# Side-chain swaps in a minibinder against a bacteriophage protein

The target is a bacteriophage protein from Burkholderiaceae, or possibly one domain of it: MAVDFVARKGLIKLDGMFDADFWAKRPNNVADVIGNPDCPRIDDGLEIGAAYEFEEEKTFTVCRKEGDFYKFMEQLAEMVGYHWRMAGADGTGPFRELFRHPGQFGTIGPVTSAKLAADFSAWDEYAQEIEKRGFYAWFTSMRKMFEYAMNDGGVWHQYD

The starting design is a 70-residue minibinder: SLEIQYEDRIKNFQSQVASYKIKLNKHLTENAGKMSEEEAEKLIAVFNEKIKEVKDKIAATEAKLAAVQQ

This is the structural model for those sequences.
């Protein structure tokens, strides 16, 4: 299965009542916010259960296979000295929001996107030294994704 | 491993169900005095259909998880 992310920017919360036809046949420029109970901060800047109109979106392909994405997450965690999926690693350290359930995030809000973009920037020189096939390209793709979303956007995991 | 991948998918689907329920309740409470009974019933039906679709995905993924745990 392919693993893609969709980053969206220019999010504006939709207020007021929406009729049933709207919710059944929603416009293409509306996104729902999905929570992550294992990382309650991940959606910071957005409201769970709210719908947002967005100005633009861009698909970021980090890995073409879900197994490769999990390998990338393990490599990223190893770089920062973290054994991914362990309890107690959910602090504010680098990339922590990605490590608990790396393939199945809730919506990553603009506040968390900005934090992650800063993490990717801070560790860029270390990532360049990793001699594992494809690692730095995937690292760069994720950095660009969070930079795209960090001011007024969000990131969604798109299932195939 | 496939087990981890299926477990993560189930958690994400459960979060989607919870988010739909939050959204439905928000609309019903915020518009309680402004919707006819018929309008409310139509909205509930749309959200229940969306919730059922995700719950079907949960059940399907749980079956796949059980199969790889054998």
């Amino acid at each position: 299965m392919a693993v893609d992310f969709v980053a969206r920017k220019g999010l504006i919360k939709l207020d007021g009542m929406f009729d049933a036809d709207f919710w059944a046949k929603r416009p293409n420029n509306v996104a729902d916010v999905i929570g992550n109970p294992d990382c309650p901060r991940i959606d910071d800047g957005l409201e769970i259960g709210a719908a947002y109109e967005f100005e633009e979106e861009k698909t970021f392909t980090v890995c073409r296979k879900e197994g490769d994405f999990y390998k990338f997450m393990e490599q990223l965690a190893e770089m920062v000295g973290y054994h991914w999926r362990m309890a107690g690693a959910d602090g504010t350290g680098p990339f922590r929001e990605l490590f608990r359930h790396p393939g199945q995030f809730g919506t990553i809000g603009p506040v968390t996107s900005a934090k992650l973009a800063a993490d990717f920037s801070a560790w860029d020189e270390y990532a360049q030294e990793i001699e594992k096939r494809g690692f730095y390209a995937w690292f760069t793709s994720m950095r660009k994704m969070f930079e795209y979303a960090m001011n007024d956007g969000g990131v969604w995991h798109q299932y195939d | 491993s496939l087990e981890i991948q299926y477990e993560d998918r189930i958690k994400n689907f459960q979060s989607q169900v919870a988010s739909y329920k939050i959204k439905l309740n928000k609309h019903l409470t915020e518009n309680a005095g402004k919707m006819s009974e018929e309008e409310a019933e139509k909205l509930i039906a749309v959200f229940n259909e969306k919730i059922k679709e995700v719950k079907d995905k949960i059940a399907a993924t749980e079956a796949k998880l059980a199969a790889v745990q054998q």

The binder's first helix runs from the target's Glu66, Tyr70 and Arg85, past Gln104 and Ile34, to Phe18 and Trp23. Its second helix meets the target's Ala20, Trp23 and Ala24.

Every structure here is a model, and every outcome is computed rather than measured. Each variant is compared with the working design, the best so far.

## 1. D8L

The binder's Asp8, in the first helix, hydrogen-bonds to the target's Tyr70, forms a salt bridge with Arg85 and rests against Gln104. Should we worry that D8L might harm binding?

Prediction: Yes, binding is expected to worsen. The variant cannot be placed reliably on the target. Leucine can make neither polar bond, which probably explains the loss.

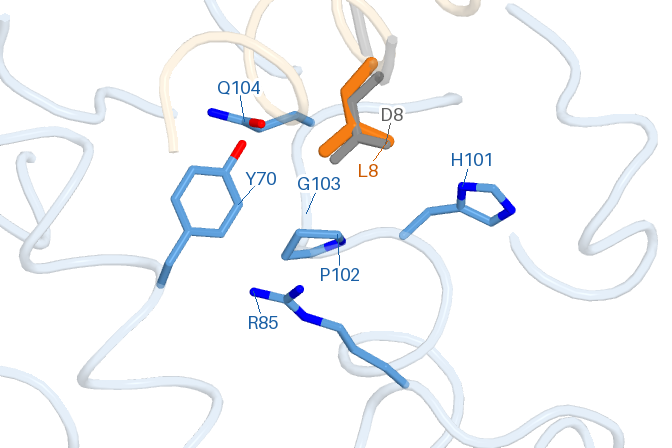
D8L near the target's Tyr70, Arg85 and Gln104, with the old side chain gray, the new one orange and target residues blue. Each close-up shows one of several predicted models, with close polar atoms joined by dashes; the text counts only contacts that most of the models share.

## 2. I22R

The binder's Ile22, in the first helix, grazes the target's Ile48 and Gly49. Is I22R a gain, a loss or neutral for binding?

Prediction: A loss, with no dependable model of the complex. A long, charged side chain may suit this nonpolar spot poorly.

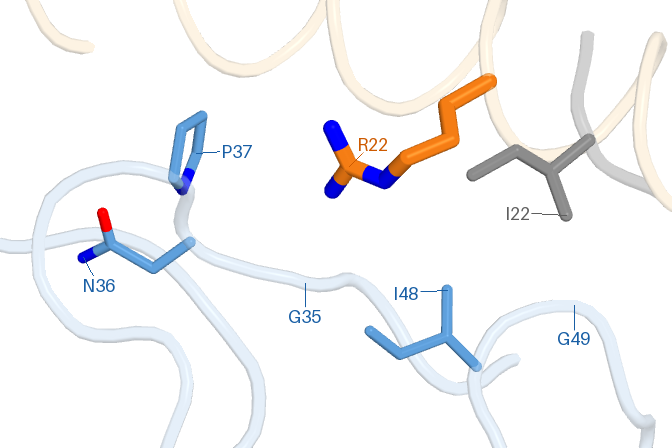
I22R near the target's Pro37, Ile48 and Gly49.

## 3. K42I

The binder's Lys42, in the second helix, only brushes the target's Ala20. Is K42I affinity-enhancing, affinity-reducing or affinity-neutral?

Prediction: Strongly affinity-reducing in the model, which leaves the binder's placement uncertain. So faint a contact does not explain so large an effect.

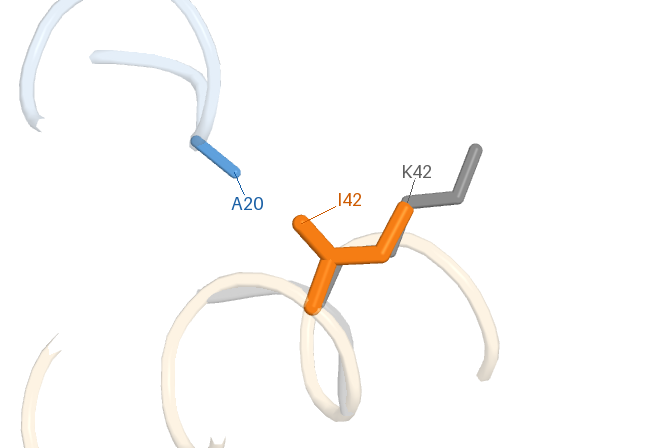
K42I near the target's Ala20, with the variant laid onto the earlier design's pose.

## 4. Q16S

The binder's Gln16, midway along the first helix, lies against the target's Ile34. Is Q16S expected to increase affinity?

Prediction: No, a decrease is expected, and no clear binding arrangement emerges. Serine may be too short to cover Ile34, and it favors helices less than glutamine does.

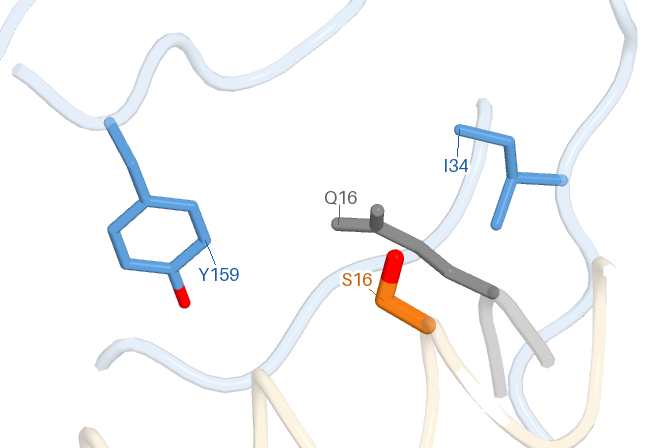
Q16S near the target's Ile34 and Tyr159.

## 5. D8E

The binder's Asp8 bonds to the target's Tyr70 and Arg85. Does D8E, which keeps the charge, improve binding?

Prediction: No, modelled binding is far worse, and the pose is unreliable. The extra methylene probably pushes the carboxylate out of position. With leucine also faring poorly, both charge and reach seem to matter.

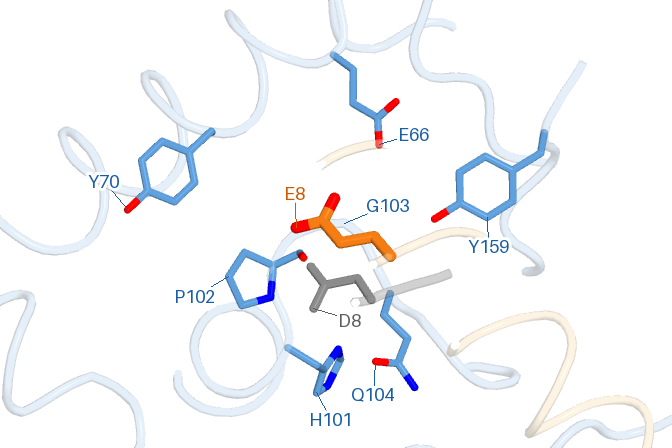
D8E near the target's Tyr70, His101 and Gln104.

## 6. M35Y

The binder's Met35, in the loop between the helices, lightly touches the target's Met17. How does M35Y affect the bound state?

Prediction: Its computed stability is about the same. Tyr35 hydrogen-bonds to the backbone of the target's Phe18, but a bond at the rim may merely replace one to water. Met35 stays.

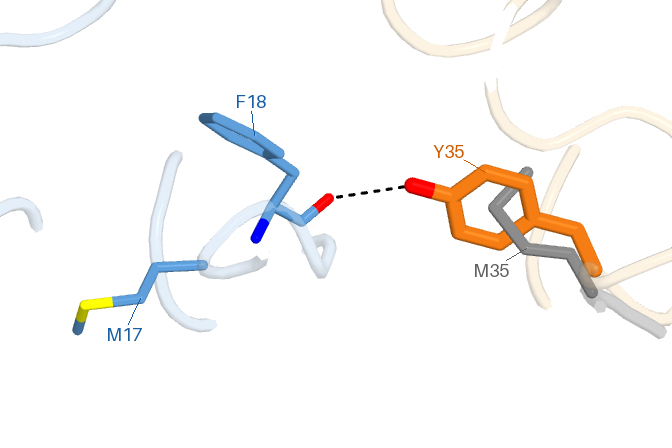
M35Y near the target's Met17 and Phe18.

## 7. K11E

The binder's Lys11, in the first helix, forms a salt bridge with the target's Asp38. Is there reason to fear that K11E might wreck binding?

Prediction: Yes, binding is predicted to worsen sharply, with no trustworthy pose. Reversing the charge likely turns attraction to Asp38 into repulsion.

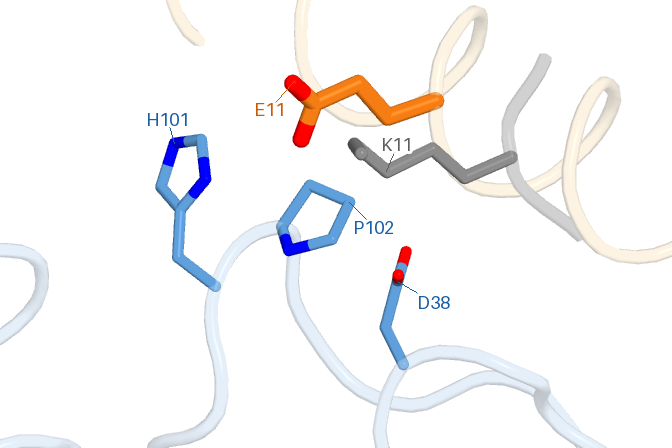
K11E near the target's Asp38, His101 and Pro102.

## 8. R9L

The binder's Arg9, in the first helix, pairs with the target's Glu66 in a salt bridge. Should R9L be labelled a gain, a loss or neutral?

Prediction: A loss, and the binder's position becomes doubtful. Leucine presumably leaves Glu66 without its positive partner.

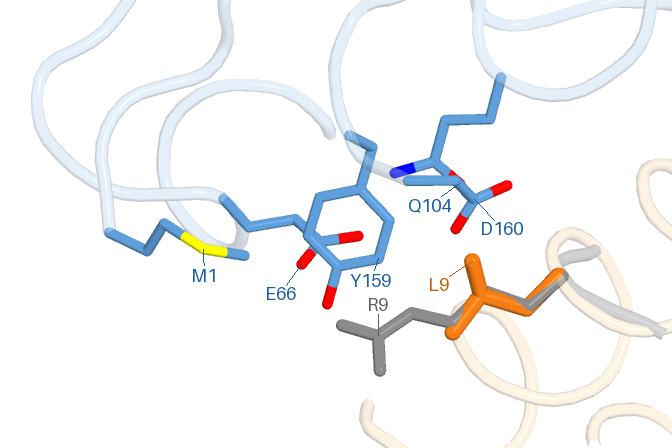
R9L near the target's Glu66, Gln104 and Tyr159.

## 9. R9K

The binder's Arg9 still bridges to the target's Glu66. Does R9K enhance affinity, reduce it or leave it alone?

Prediction: Computed affinity is about unchanged. Lys9 keeps the salt bridge, so positive charge appears to matter more than which side chain supplies it. Arg9 stays.

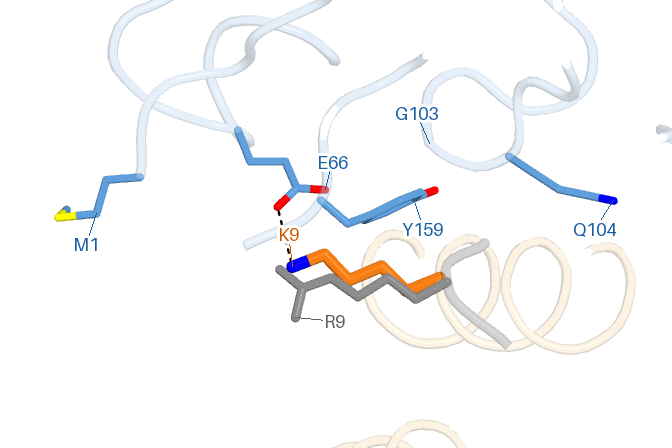
R9K near the target's Glu66 and Tyr159.

## 10. K42W

The binder's Lys42 sits at the fringe of the site, just reaching the target's Ala20. Should K42W raise affinity?

Prediction: No, a large decrease is expected, without a credible pose. The contacts again offer no explanation. Both hydrophobic swaps remove a positive charge near the target's Asp19 and Asp21, which might contribute.

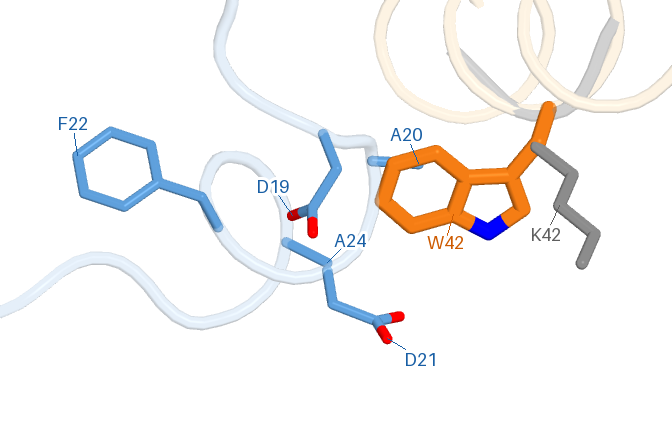
K42W near the target's Asp19, Ala20 and Asp21, with the variant laid onto the earlier design's pose.

## 11. N12Y

The binder's Asn12, in the first helix, rests against the target's Gln104. Does N12Y improve binding?

Prediction: Yes, modelled binding is far better. Tyr12 keeps the Gln104 contact and also reaches the target's Ile34 and Tyr159. Its ring probably buries nonpolar surface that asparagine leaves uncovered. This variant becomes the working design.

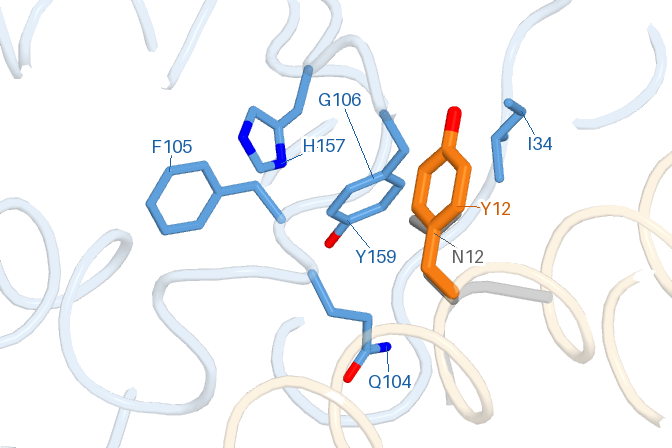
N12Y near the target's Ile34, Gln104 and Tyr159.

## 12. Q16Y

The binder's Gln16 leans on the target's Ile34, one turn from Tyr12. What does Q16Y do to the bound state?

Prediction: The modelled complex is destabilised. Tyr16 still touches Ile34, but contacts shift farther along the binder. His27 loses its hydrogen bond to the target's Met17 backbone, Asn31 and Lys34 leave the target's Phe18, and Asn31 and Met35 settle against Met17. The bulky ring may nudge the helix out of place. Gln16 stays, ahead of both a smaller and a larger replacement.

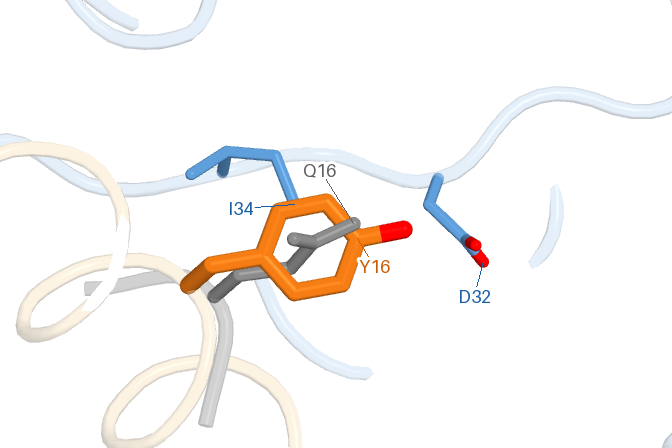
Q16Y near the target's Asp32 and Ile34.

## 13. D8G

The binder's Asp8 now sits against the target's Tyr70 and Gly103, still bonded to Tyr70 and Arg85. Should we worry about D8G?

Prediction: Yes, weaker binding is expected. Gly8 only skims the target's Gln104. Losing both polar bonds and adding a poor helix former probably outweighs a side effect: the binder's Lys23 no longer lies near the target's like-charged Arg26. Asp8 stays.

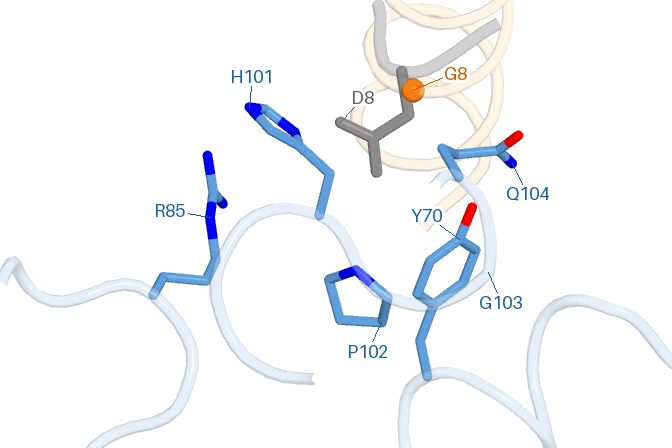
D8G near the target's Tyr70, Arg85 and Gly103.

## 14. K23Q

The binder's Lys23, in the first helix, touches the target's Trp23, Asp32 and Gly49. It forms a salt bridge with Asp32 and lies close to the target's Arg26. Is K23Q a gain, a loss or neutral?

Prediction: A gain. Gln23 keeps the Gly49 contact, and the binder's Ser19 picks up a hydrogen bond to the target's Val33 backbone. Relieving the repulsion from Arg26 may be worth more than the lost salt bridge. The working design now carries N12Y and K23Q.

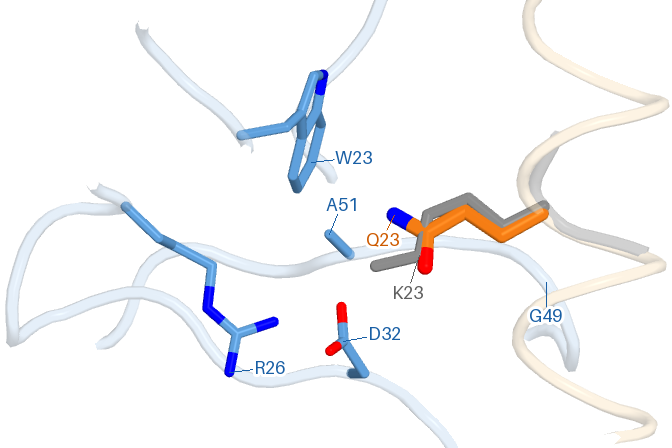
K23Q near the target's Trp23, Arg26, Asp32 and Gly49.

## 15. H27M

The binder's His27, late in the first helix, hydrogen-bonds to the target's Met17 backbone and lies against Trp23. Is H27M affinity-enhancing, affinity-reducing or affinity-neutral?

Prediction: Roughly neutral in the model. Met27 gives up the hydrogen bond and nestles against the target's Phe18 and Trp23. Elsewhere, the binder's Asp8 leaves Gly103 and Ser19 loses its bond to Val33. Added nonpolar contact may just offset these losses. The swap is not kept.

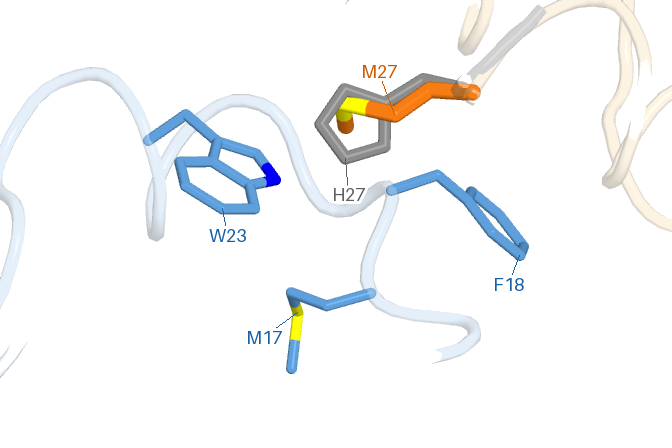
H27M near the target's Met17, Phe18 and Trp23.

## 16. H27L

The binder's His27 retains its contacts with the target's Met17 and Trp23. Is H27L expected to increase affinity?

Prediction: Yes, an increase is expected. Leu27 loses the backbone bond but stays against Trp23, and the binder's Lys26 gains packing against the target's Glu47. Leucine is less flexible than methionine and may cover the tryptophan at less entropic cost, though the contacts do not settle this. The swap is kept.

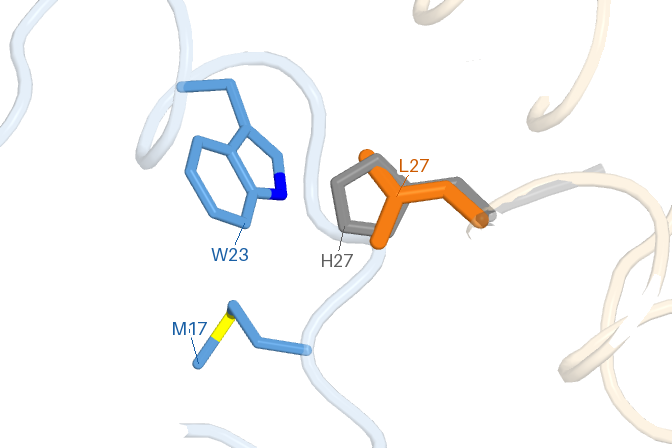
H27L near the target's Met17 and Trp23.

## What the predictions favor

The best design carries N12Y, K23Q and H27L. Its predicted binding is far better than the starting design's, and its interface is modelled with confidence.

Final sequence: SLEIQYEDRIKYFQSQVASYKIQLNKLLTENAGKMSEEEAEKLIAVFNEKIKEVKDKIAATEAKLAAVQQ

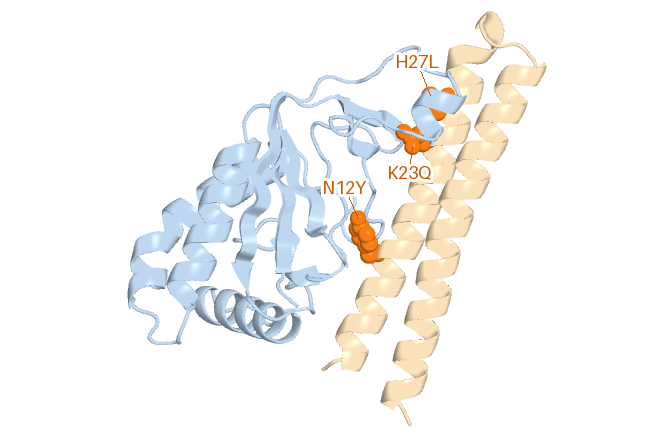
The final complex, with the target pale blue, the binder pale orange and side chains that differ from the start as orange spheres.

Early in the first helix, the predictions favor precise polar partners: aspartate at binder position 8 for the target's Tyr70 and Arg85, and arginine or lysine at 9 for Glu66. Lysine is preferred to glutamate at 11, although in the final model it lies against the target's His101 and Gln104 instead of bridging to Asp38.

In the middle, they favor tyrosine at 12, spanning the target's Ile34, Gln104 and Tyr159, with glutamine at 16 beside it. Neutral glutamine suits position 23, where it hydrogen-bonds to the target's Asp32 in the final model.

At the far end, they favor nonpolar cover for the target's Trp23, supplied by the binder's Leu27 together with Leu43, Val46 and Phe47, which are never varied here.

The swaps to avoid are those that change the charge or reach of Asp8, remove the positive charge at 9 or reverse it at 11, or put serine or tyrosine at 16. Arginine at 22 and isoleucine or tryptophan at 42 are also disfavored, even though the original residues there hardly meet the target.